# Minibinder mutations against a betaproteobacterial acyl-CoA thioester hydrolase

The target is an acyl-CoA thioester hydrolase from Betaproteobacteria.

Target sequence: MTTAADAPFLFRVCYSDTDAAGVVYHARYLEMFERSRAEWLYQRNLSPSLLVRDYNLLLPVRELTMSFHKPGRLDDVLAIDQLIEHRSRTQIKVRQTAKRTHPEDPNIEPELIATVVIHIVGVDATTLKPKALPDWLFPLEPTGQ

Starting binder: GEEEYTVTLKPYELYIEVLKEVREEFGDDDDDRLAVVAEASVKFREKVEEMIEEFYRENYRKQ

The predicted pose of the binder on its target:
């Protein structure tokens, strides 16, 4: 999640995402962010089901704080990115942003629409208690000089 | 500028409760583990999405 090599997840806002005024329902951002996190796993040949089946591992959200800066609207293309800000033995802290893009005019800066800070904890799928995250699963990139 | 809105949710206990409830419905067969997780995830997401929208209906500051 921390590498510059990851492409942003793109989400086109459709009628199913919006109220009668064409404004994105706040809860829809939760799904957008979740799909982006899942895509991160898929890009690494992992998946939520593989983690359960092969590693007996669940990755529930312990806490989230979502901020809505501007409304998303019908027909918007939102770019979702994420960054792991911290990793401990059993948890990660992830920041994700959704920004409105303007593919028709690259000179227009993307606009910040929503931000989420998410604390995810590794949980054993059998005991339902926290457990250590595999070292390989969310490696923090070393900072170069 | 436009008004900003912030919501904080601590859904961990709800998730564990839903997961335990669904597991009891399936019985304690490890072969059902993935199905239990999938069903619990659906129920959990529905609850959280309703909580977020209810929060904004009750606390919408533009009104």
């Amino acid at each position: 999640m921390t590498t510059a090599a990851d492409a942003p997840f793109l989400f086109r806002v459709c009628y199913s995402d919006t109220d009668a005024a064409g404004v994105v329902y706040h809860a829809r951002y939760l799904e957008m962010f979740e799909r982006s996190r899942a895509e991160w796993l898929y890009q690494r040949n992992l998946s939520p089901s593989l983690l359960v089946r092969d590693y007996n591992l669940l990755l529930p959200v312990r806490e989230l704080t979502m901020s809505f800066h501007k409304p998303g609207r019908l027909d918007d293309v939102l770019a979702i990115d994420q960054l792991i800000e911290h990793r401990s033995r059993t948890q990660i802290k992830v920041r994700q942003t959704a920004k409105r893009t303007h593919p028709e005019d690259p000179n227009i800066e993307p606009e910040l629409i929503a931000t989420v800070v998410i604390h995810i904890v590794g949980v054993d799928a059998t005991t339902l208690k926290p457990k250590a995250l595999p070292d390989w699963l969310f490696p923090l990139e070393p900072t170069g000089q | 500028g436009e008004e900003e809105y912030t919501v904080t949710l601590k859904p961990y206990e709800l998730y564990i409760e839903v997961l335990k409830e669904v597991r009891e419905e399936f019985g304690d067969d490890d072969d059902d583990r993935l199905a239990v997780v999938a069903e619990a995830s659906v129920k959990f997401r529905e609850k959280v999405e309703e909580m977020i929208e209810e929060f904004y209906r009750e606390n919408y500051r533009k009104q």

All structures and binding outcomes here are computed, and none has been measured.

## The paired strand and its flanking helices

Round 1 introduces Tyr5→Phe, Val7→Thr, Tyr12→Leu and Arg33→Leu into the binder and leaves predicted affinity about the same. Strand positions 5 and 7 keep their backbone hydrogen bonds to target Phe68 and Met66. In helix 1, Leu12 holds target Pro60, Arg62 and Val121 but not Val123. In helix 2, Leu33 lacks the arginine's hydrogen bonds. The starting design remains the parent.

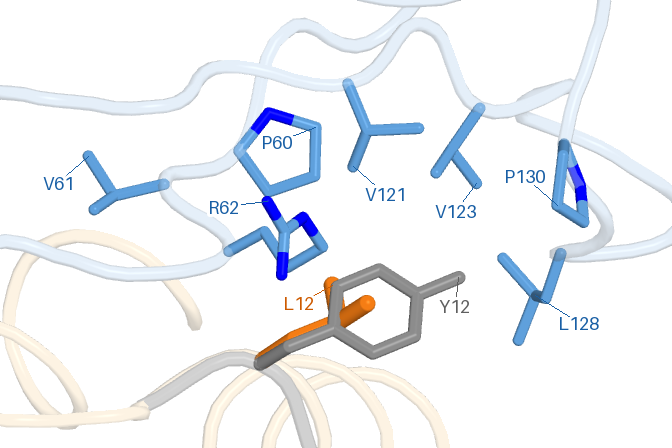
Tyr12→Leu near target Pro60, Arg62, Val121 and Val123, with the old side chain gray, the new one orange and target residues blue. Throughout, dashed lines are the polar contacts of just the one model drawn; some don't hold up in repeat predictions, and the text doesn't count them.

In round 2, Tyr12→Trp with Tyr56→Ser is predicted to impair binding. Trp12 reaches the same target residues as tyrosine, while Ser56, late in helix 2, adds a hydrogen bond to target His26. Crowding at 12 or the missing ring at 56 could be responsible.

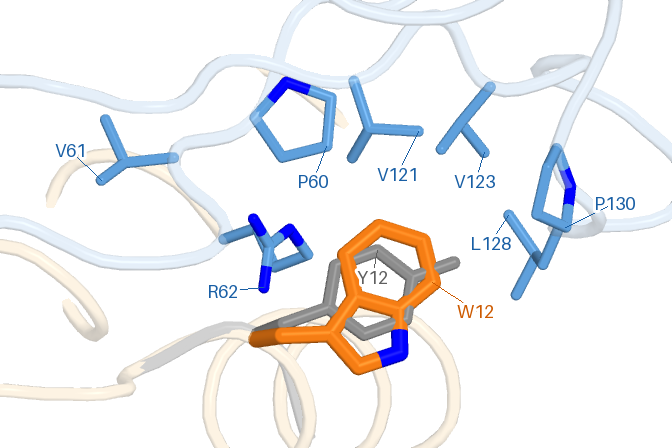
Tyr12→Trp beside target Pro60, Arg62, Val121 and Val123.

Round 3 combines Lys10→Asp, Pro11→Glu, Val37→Phe and Arg45→Tyr, and predicted affinity is far lower. In helix 2, Tyr45 cannot keep the salt bridge to target Glu34, and Asp10 brings negative charge near target Glu63. These changes may outweigh a new backbone bond from Glu11 to target Arg62 and the reach of Phe37 to target Ala125.

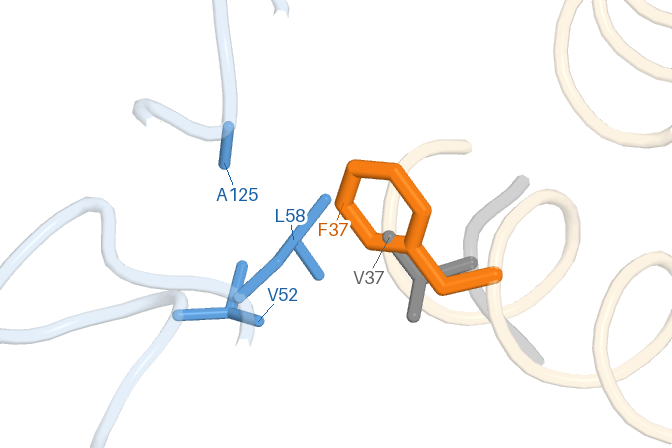
Val37→Phe among target Val52, Leu58 and Ala125.

The round 4 variant, Tyr5→Glu, Arg33→Thr, Leu34→Trp and Val37→Ile, is inferior by the score. Glu5 gains a hydrogen bond to target His26, but the short Thr33 loses the bonds to target Val52, Arg53 and Asn56. Trp34 also leaves target Val52, suggesting a looser hold at the start of helix 2.

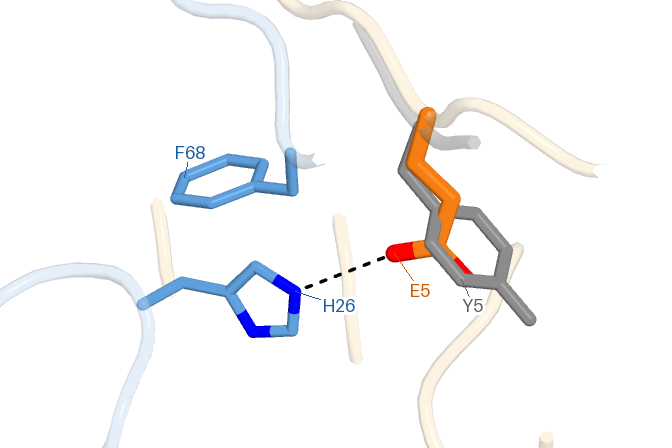
Tyr5→Glu next to target His26 and Phe68.

Glu3→Ser, Glu4→Asp, Tyr12→Leu and Leu34→Phe make little predicted difference in round 5. In the N-terminal loop, Asp4 preserves the hydrogen bond to target His69. Phe34 loses target Val52, while Leu12 again comes with a new contact between binder Ile16 and target Leu128.

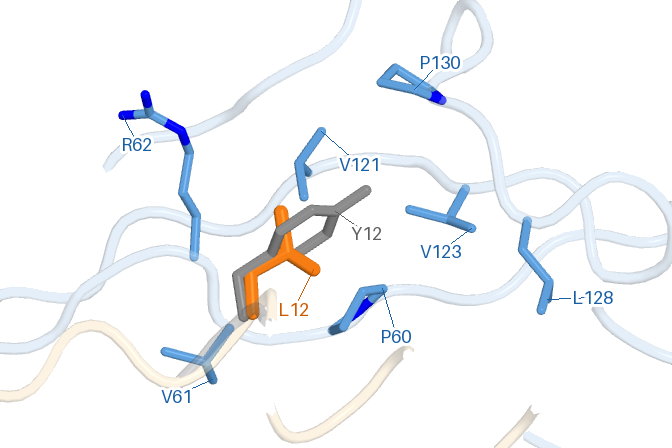
Tyr12→Leu facing target Pro60, Arg62, Val121 and Val123.

Round 6 tries Glu4→Asp, Lys10→Arg, Arg33→Lys and Glu53→Lys, which together match the parent by the score. Arg10 forms a salt bridge with target Glu63, and Lys33 still reaches target Val52 and Asn56. Lys53, in helix 2, gives up the glutamate's bonds to the backbone of target His26 and Ala27, so gains and losses may cancel.

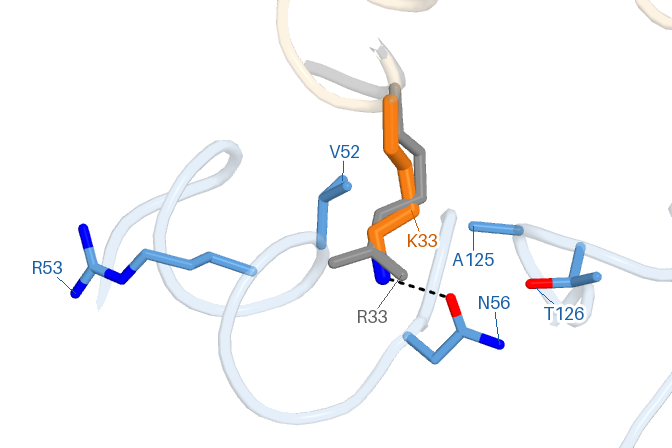
Arg33→Lys near target Val52, Arg53 and Asn56.

With Ile16→Val and Ile52→Trp, round 7 has lower predicted affinity. Val16, in helix 1, stays at the fringe of the interface. Trp52 adds target Ala27 and Phe68 to the isoleucine's partners, His26 and Leu30, but binder residues 33 and 49 lose packing. The large ring may displace helix 2.

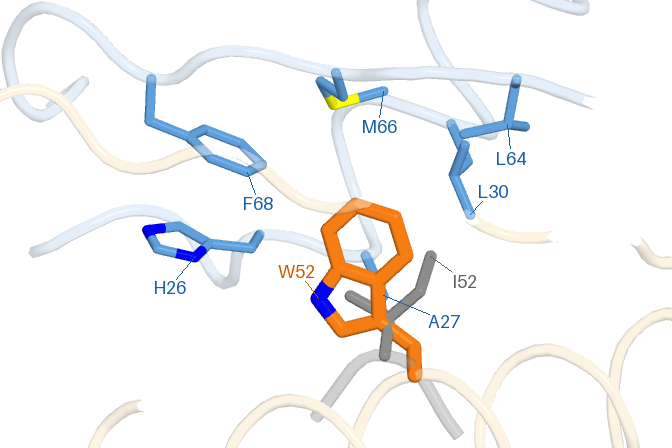
Ile52→Trp among target His26, Ala27, Leu30 and Phe68.

Round 8 pairs Tyr5→Phe with Tyr12→Leu and is predicted to improve binding, so it becomes the parent. Phe5 now lies against target His26 as well as Phe68. Leu12 keeps its nonpolar contacts apart from target Val123, and binder Ile16 meets target Leu128. Both mutations were present in round 1, where Val7→Thr or Arg33→Leu may have masked their benefit.

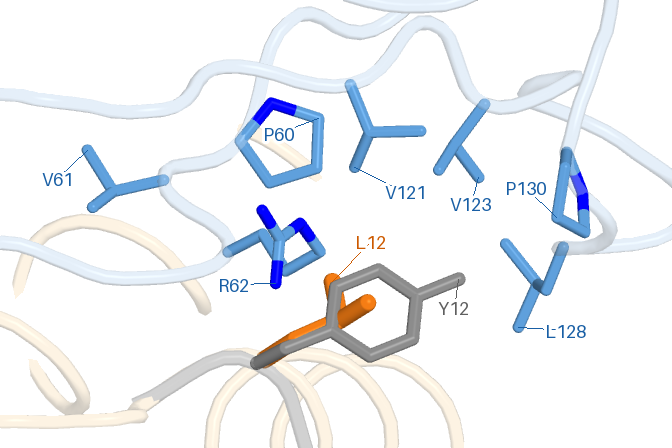
Tyr12→Leu alongside target Pro60, Arg62, Val121 and Val123.

## The two ends of the strand

Glu3→Tyr, Pro11→Val, Leu19→Met and Glu49→Lys make round 9 superior by the score, and all four pass into the new parent. Tyr3 hydrogen-bonds to target His26 and rests on Lys70 and Pro71, while Met19 stays on target Leu128. Val11 supplies the backbone NH that proline lacks, and both it and Leu12 now bond to the backbone of target Arg62. In helix 2, Lys49 turns a like-charge approach to target Glu31 into a salt bridge, although it sits near target Arg28. No single mutation can be credited.

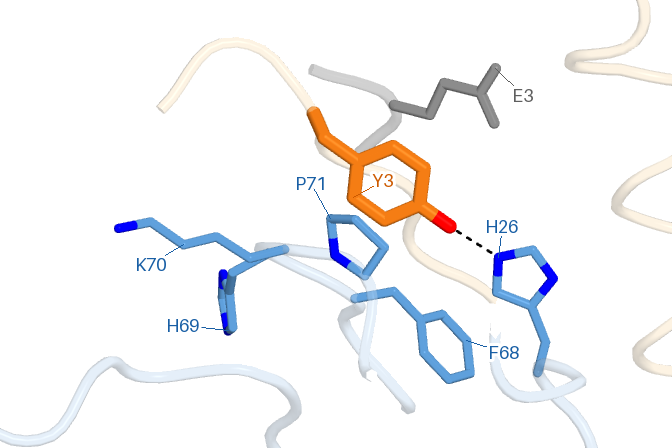
Glu3→Tyr by target His26, Lys70 and Pro71.

In round 10, Tyr3→Ser and Glu4→Arg leave predicted binding essentially unchanged, and the parent is kept. Ser3 gives up the tyrosine's contacts, while Arg4 gains a backbone bond to target Phe68 and lies on His69. Either the loop compensates or the ring at 3 contributes little.

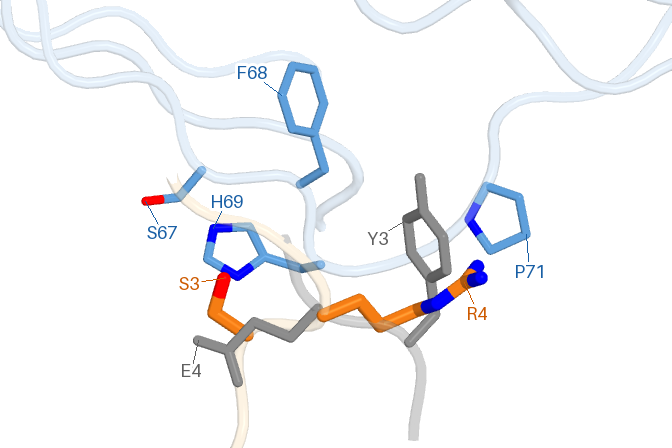
Tyr3→Ser and Glu4→Arg near target Ser67, Phe68, His69 and Pro71, with the old binder overlaid on the new pose.

Leu9→Val and Leu12→Val lower predicted affinity in round 11. Val9 preserves the strand's contacts with target Leu64, but Val12 no longer reaches target Pro60 or Val121. The shorter side chain plausibly underfills this nonpolar patch.

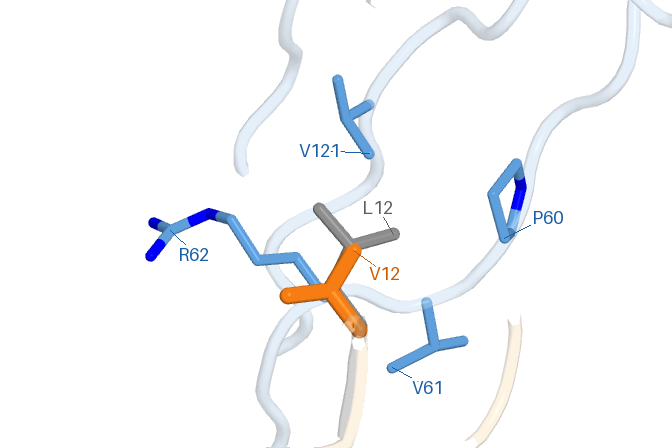
Leu12→Val opposite target Pro60, Arg62 and Val121.

Round 12, with Leu12→Phe and Leu34→Asn, is level with the parent by the score and is not carried forward. Phe12 exchanges target Pro60 for Val123 while keeping Val121. Asn34 retains target Ser49 and Val52 and bonds to the Ser49 backbone, so a polar side chain appears acceptable there.

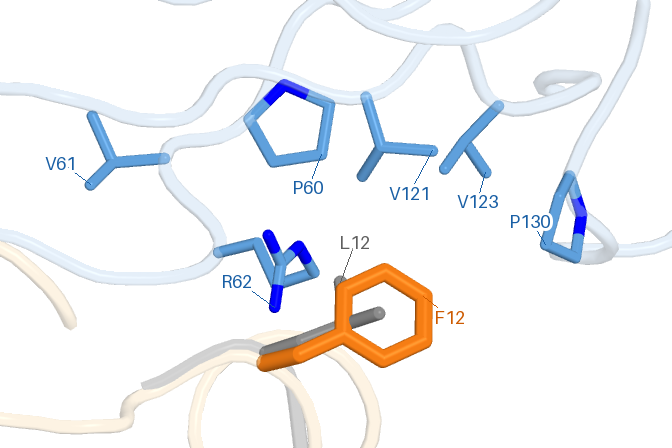
Leu12→Phe near target Pro60, Arg62, Val121 and Val123.

## Helix contacts and the strand's side chains

Round 13 makes Ile16→His, Met19→Val, Arg23→Trp and Arg33→Ala, a set predicted to impair binding. His16 and Val19 still touch target Leu128, but neither Trp23 nor Ala33 keeps a stable contact. A likely cost is the arginines' hydrogen bonds, from 23 to the backbone of target Ala125 and Thr126, and from 33 to target Val52, Arg53 and Asn56.

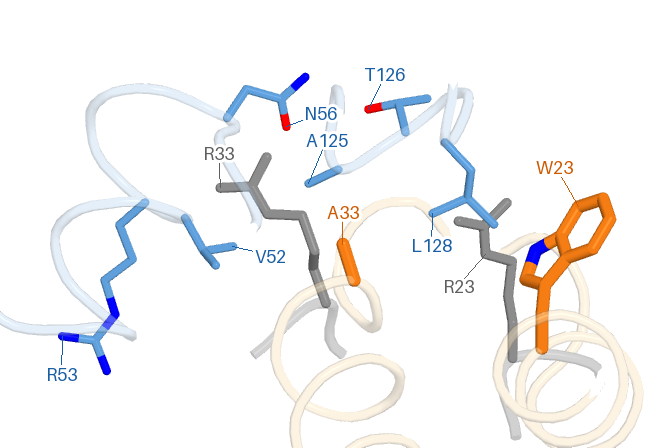
Arg33→Ala and Arg23→Trp around target Val52, Arg53, Asn56, Ala125, Thr126 and Leu128.

Tyr3→His and Val7→Ile have no appreciable effect on predicted affinity in round 14, so the parent stands. His3 retains only target Pro71, again suggesting that the tyrosine is dispensable. Ile7 keeps the bond to target Met66, which is made through the backbone.

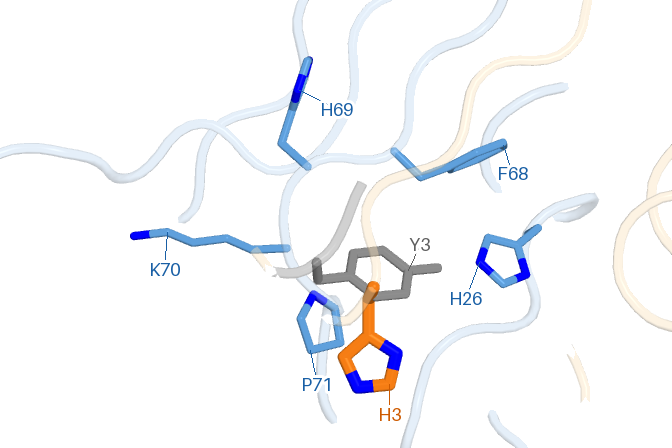
Tyr3→His beside target His26, Lys70 and Pro71.

In round 15, Thr6→Val and Met19→Leu also score like the parent, which is retained. On the strand, Val6 replaces a hydrogen bond to target Ser67 with packing, and Leu19 covers target Leu128 as methionine does. Neither the hydroxyl nor the sulfur seems essential.

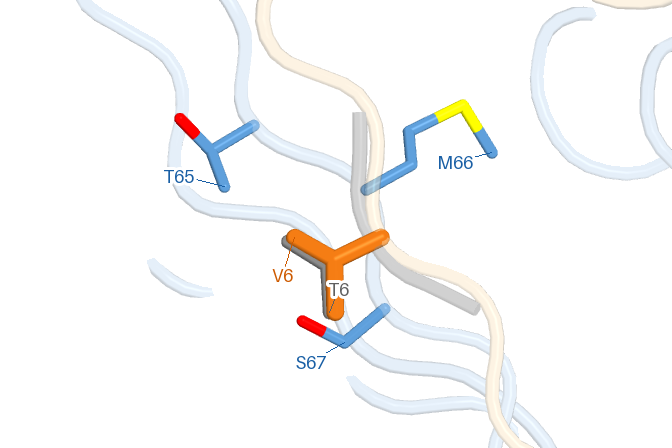
Thr6→Val by target Thr65, Met66 and Ser67.

## The helices and the target surface from His26 to Pro60

Round 16 brings Tyr15→Lys and Tyr56→Asn, and the result is greatly inferior by the score. Lys15, in helix 1, loses the ring's packing on target Leu58 and Pro60. Asn56 hydrogen-bonds to target His26, but binder Arg45 loses its salt bridge to target Glu34 and binder Val48 leaves target Leu30. The two rings may help hold the helices in place.

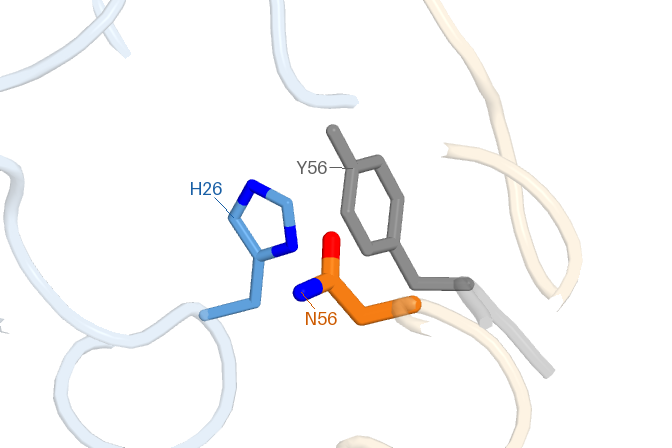
Tyr56→Asn next to target His26.

Predicted affinity is lower in round 17, with Val7→Gly, Lys20→Ile, Arg33→Gln and Tyr56→Lys. Gly7 keeps its backbone bond but may make the strand too flexible, and Ile20 only grazes target Leu128. Gln33 keeps target Asn56 without the arginine's bonds to the target backbone. Lys56 still meets target His26, although binder Ile52 and Glu53 lose their contacts with it.

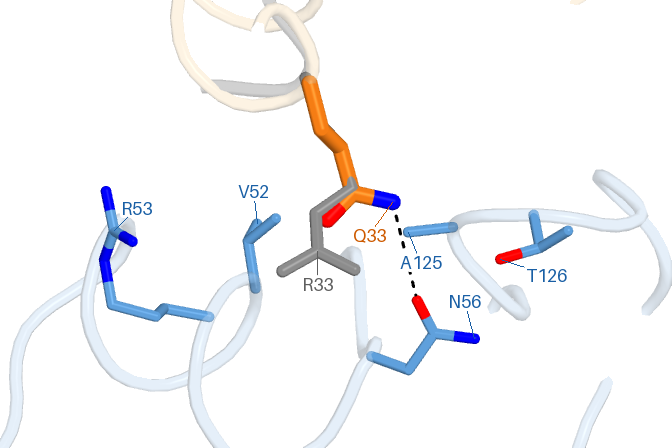
Arg33→Gln near target Val52, Arg53 and Asn56.

Val11→Arg with Ile52→Val is predicted to impair binding severely in round 18. Arg11 keeps its contacts and adds target Leu64, whereas Val52 trades target His26 and Leu30 for Ala27. The salt bridge from binder Arg45 to target Glu34 also disappears, which suggests that helix 2 is seated differently.

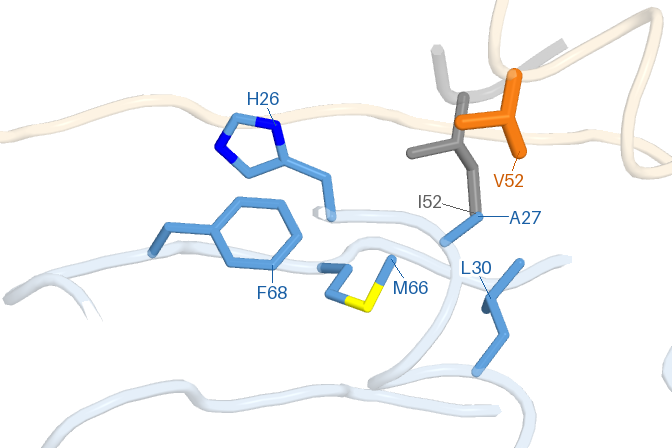
Ile52→Val among target His26, Ala27 and Leu30.

Round 19 applies Glu4→Asn, Ile16→His, Phe44→Val and Lys49→Met and is inferior by the score. Met49 keeps target Ala27 but cannot form the salt bridge to Glu31. Val44, in helix 2, loses a marginal contact with target Val61, and binder residues 12, 15 and 20 each lose some packing. Both charge pairing and helix placement may suffer.

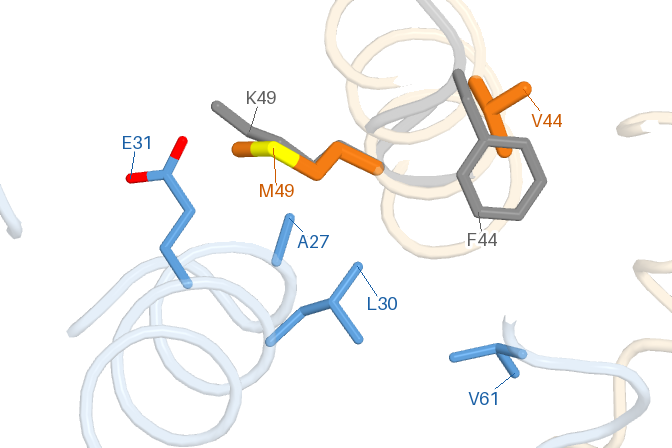
Lys49→Met and Phe44→Val near target Ala27, Leu30, Glu31 and Val61.

## The whole interface

The best design is that of round 9, which carries Glu3→Tyr, Tyr5→Phe, Pro11→Val, Tyr12→Leu, Leu19→Met and Glu49→Lys. Its interface is confidently modelled, and its predicted affinity is higher than at the start.

Final binder: GEYEFTVTLKVLELYIEVMKEVREEFGDDDDDRLAVVAEASVKFREKVKEMIEEFYRENYRKQ

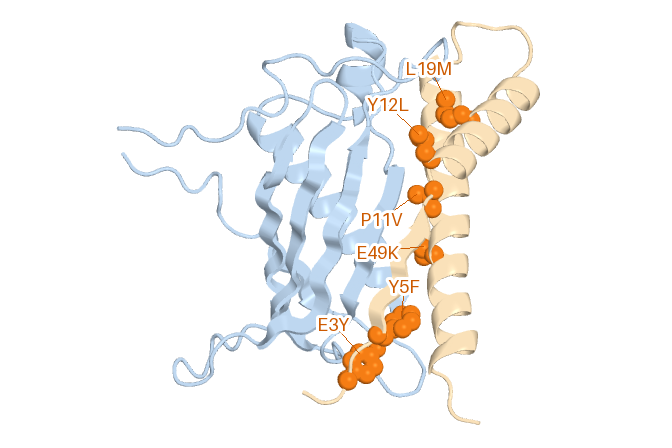
The final complex, with the target pale blue, the binder pale orange and side chains that differ from the start as orange spheres.

Every round changes several residues, so preferences at single positions are inferences. The predictions favor a binder strand paired with target Arg62 to Phe68, with phenylalanine at 5 and a free backbone NH at 11. In helix 1, they favor leucine or phenylalanine at 12 against target Val121, tyrosine at 15 over target Leu58 and Pro60, and aliphatic side chains at 16 and 19 on target Leu128.

In helix 2, they favor isoleucine at 52 against target His26 and Leu30, tyrosine at 56 on His26, and positive charges at 45 and 49 facing target Glu34 and Glu31. The salt bridge from binder Arg45 is lost in every round with a large predicted decline. Arginines at 23 and 33 suit the target's exposed backbone, although lysine and leucine at 33 appear in neutral variants. Binder positions 3, 4 and 6 look permissive.

The predictions argue against valine or tryptophan at 12 and 52, replacing the rings at 15 and 56, short side chains at 33, and removing the charges that face the target's two glutamates.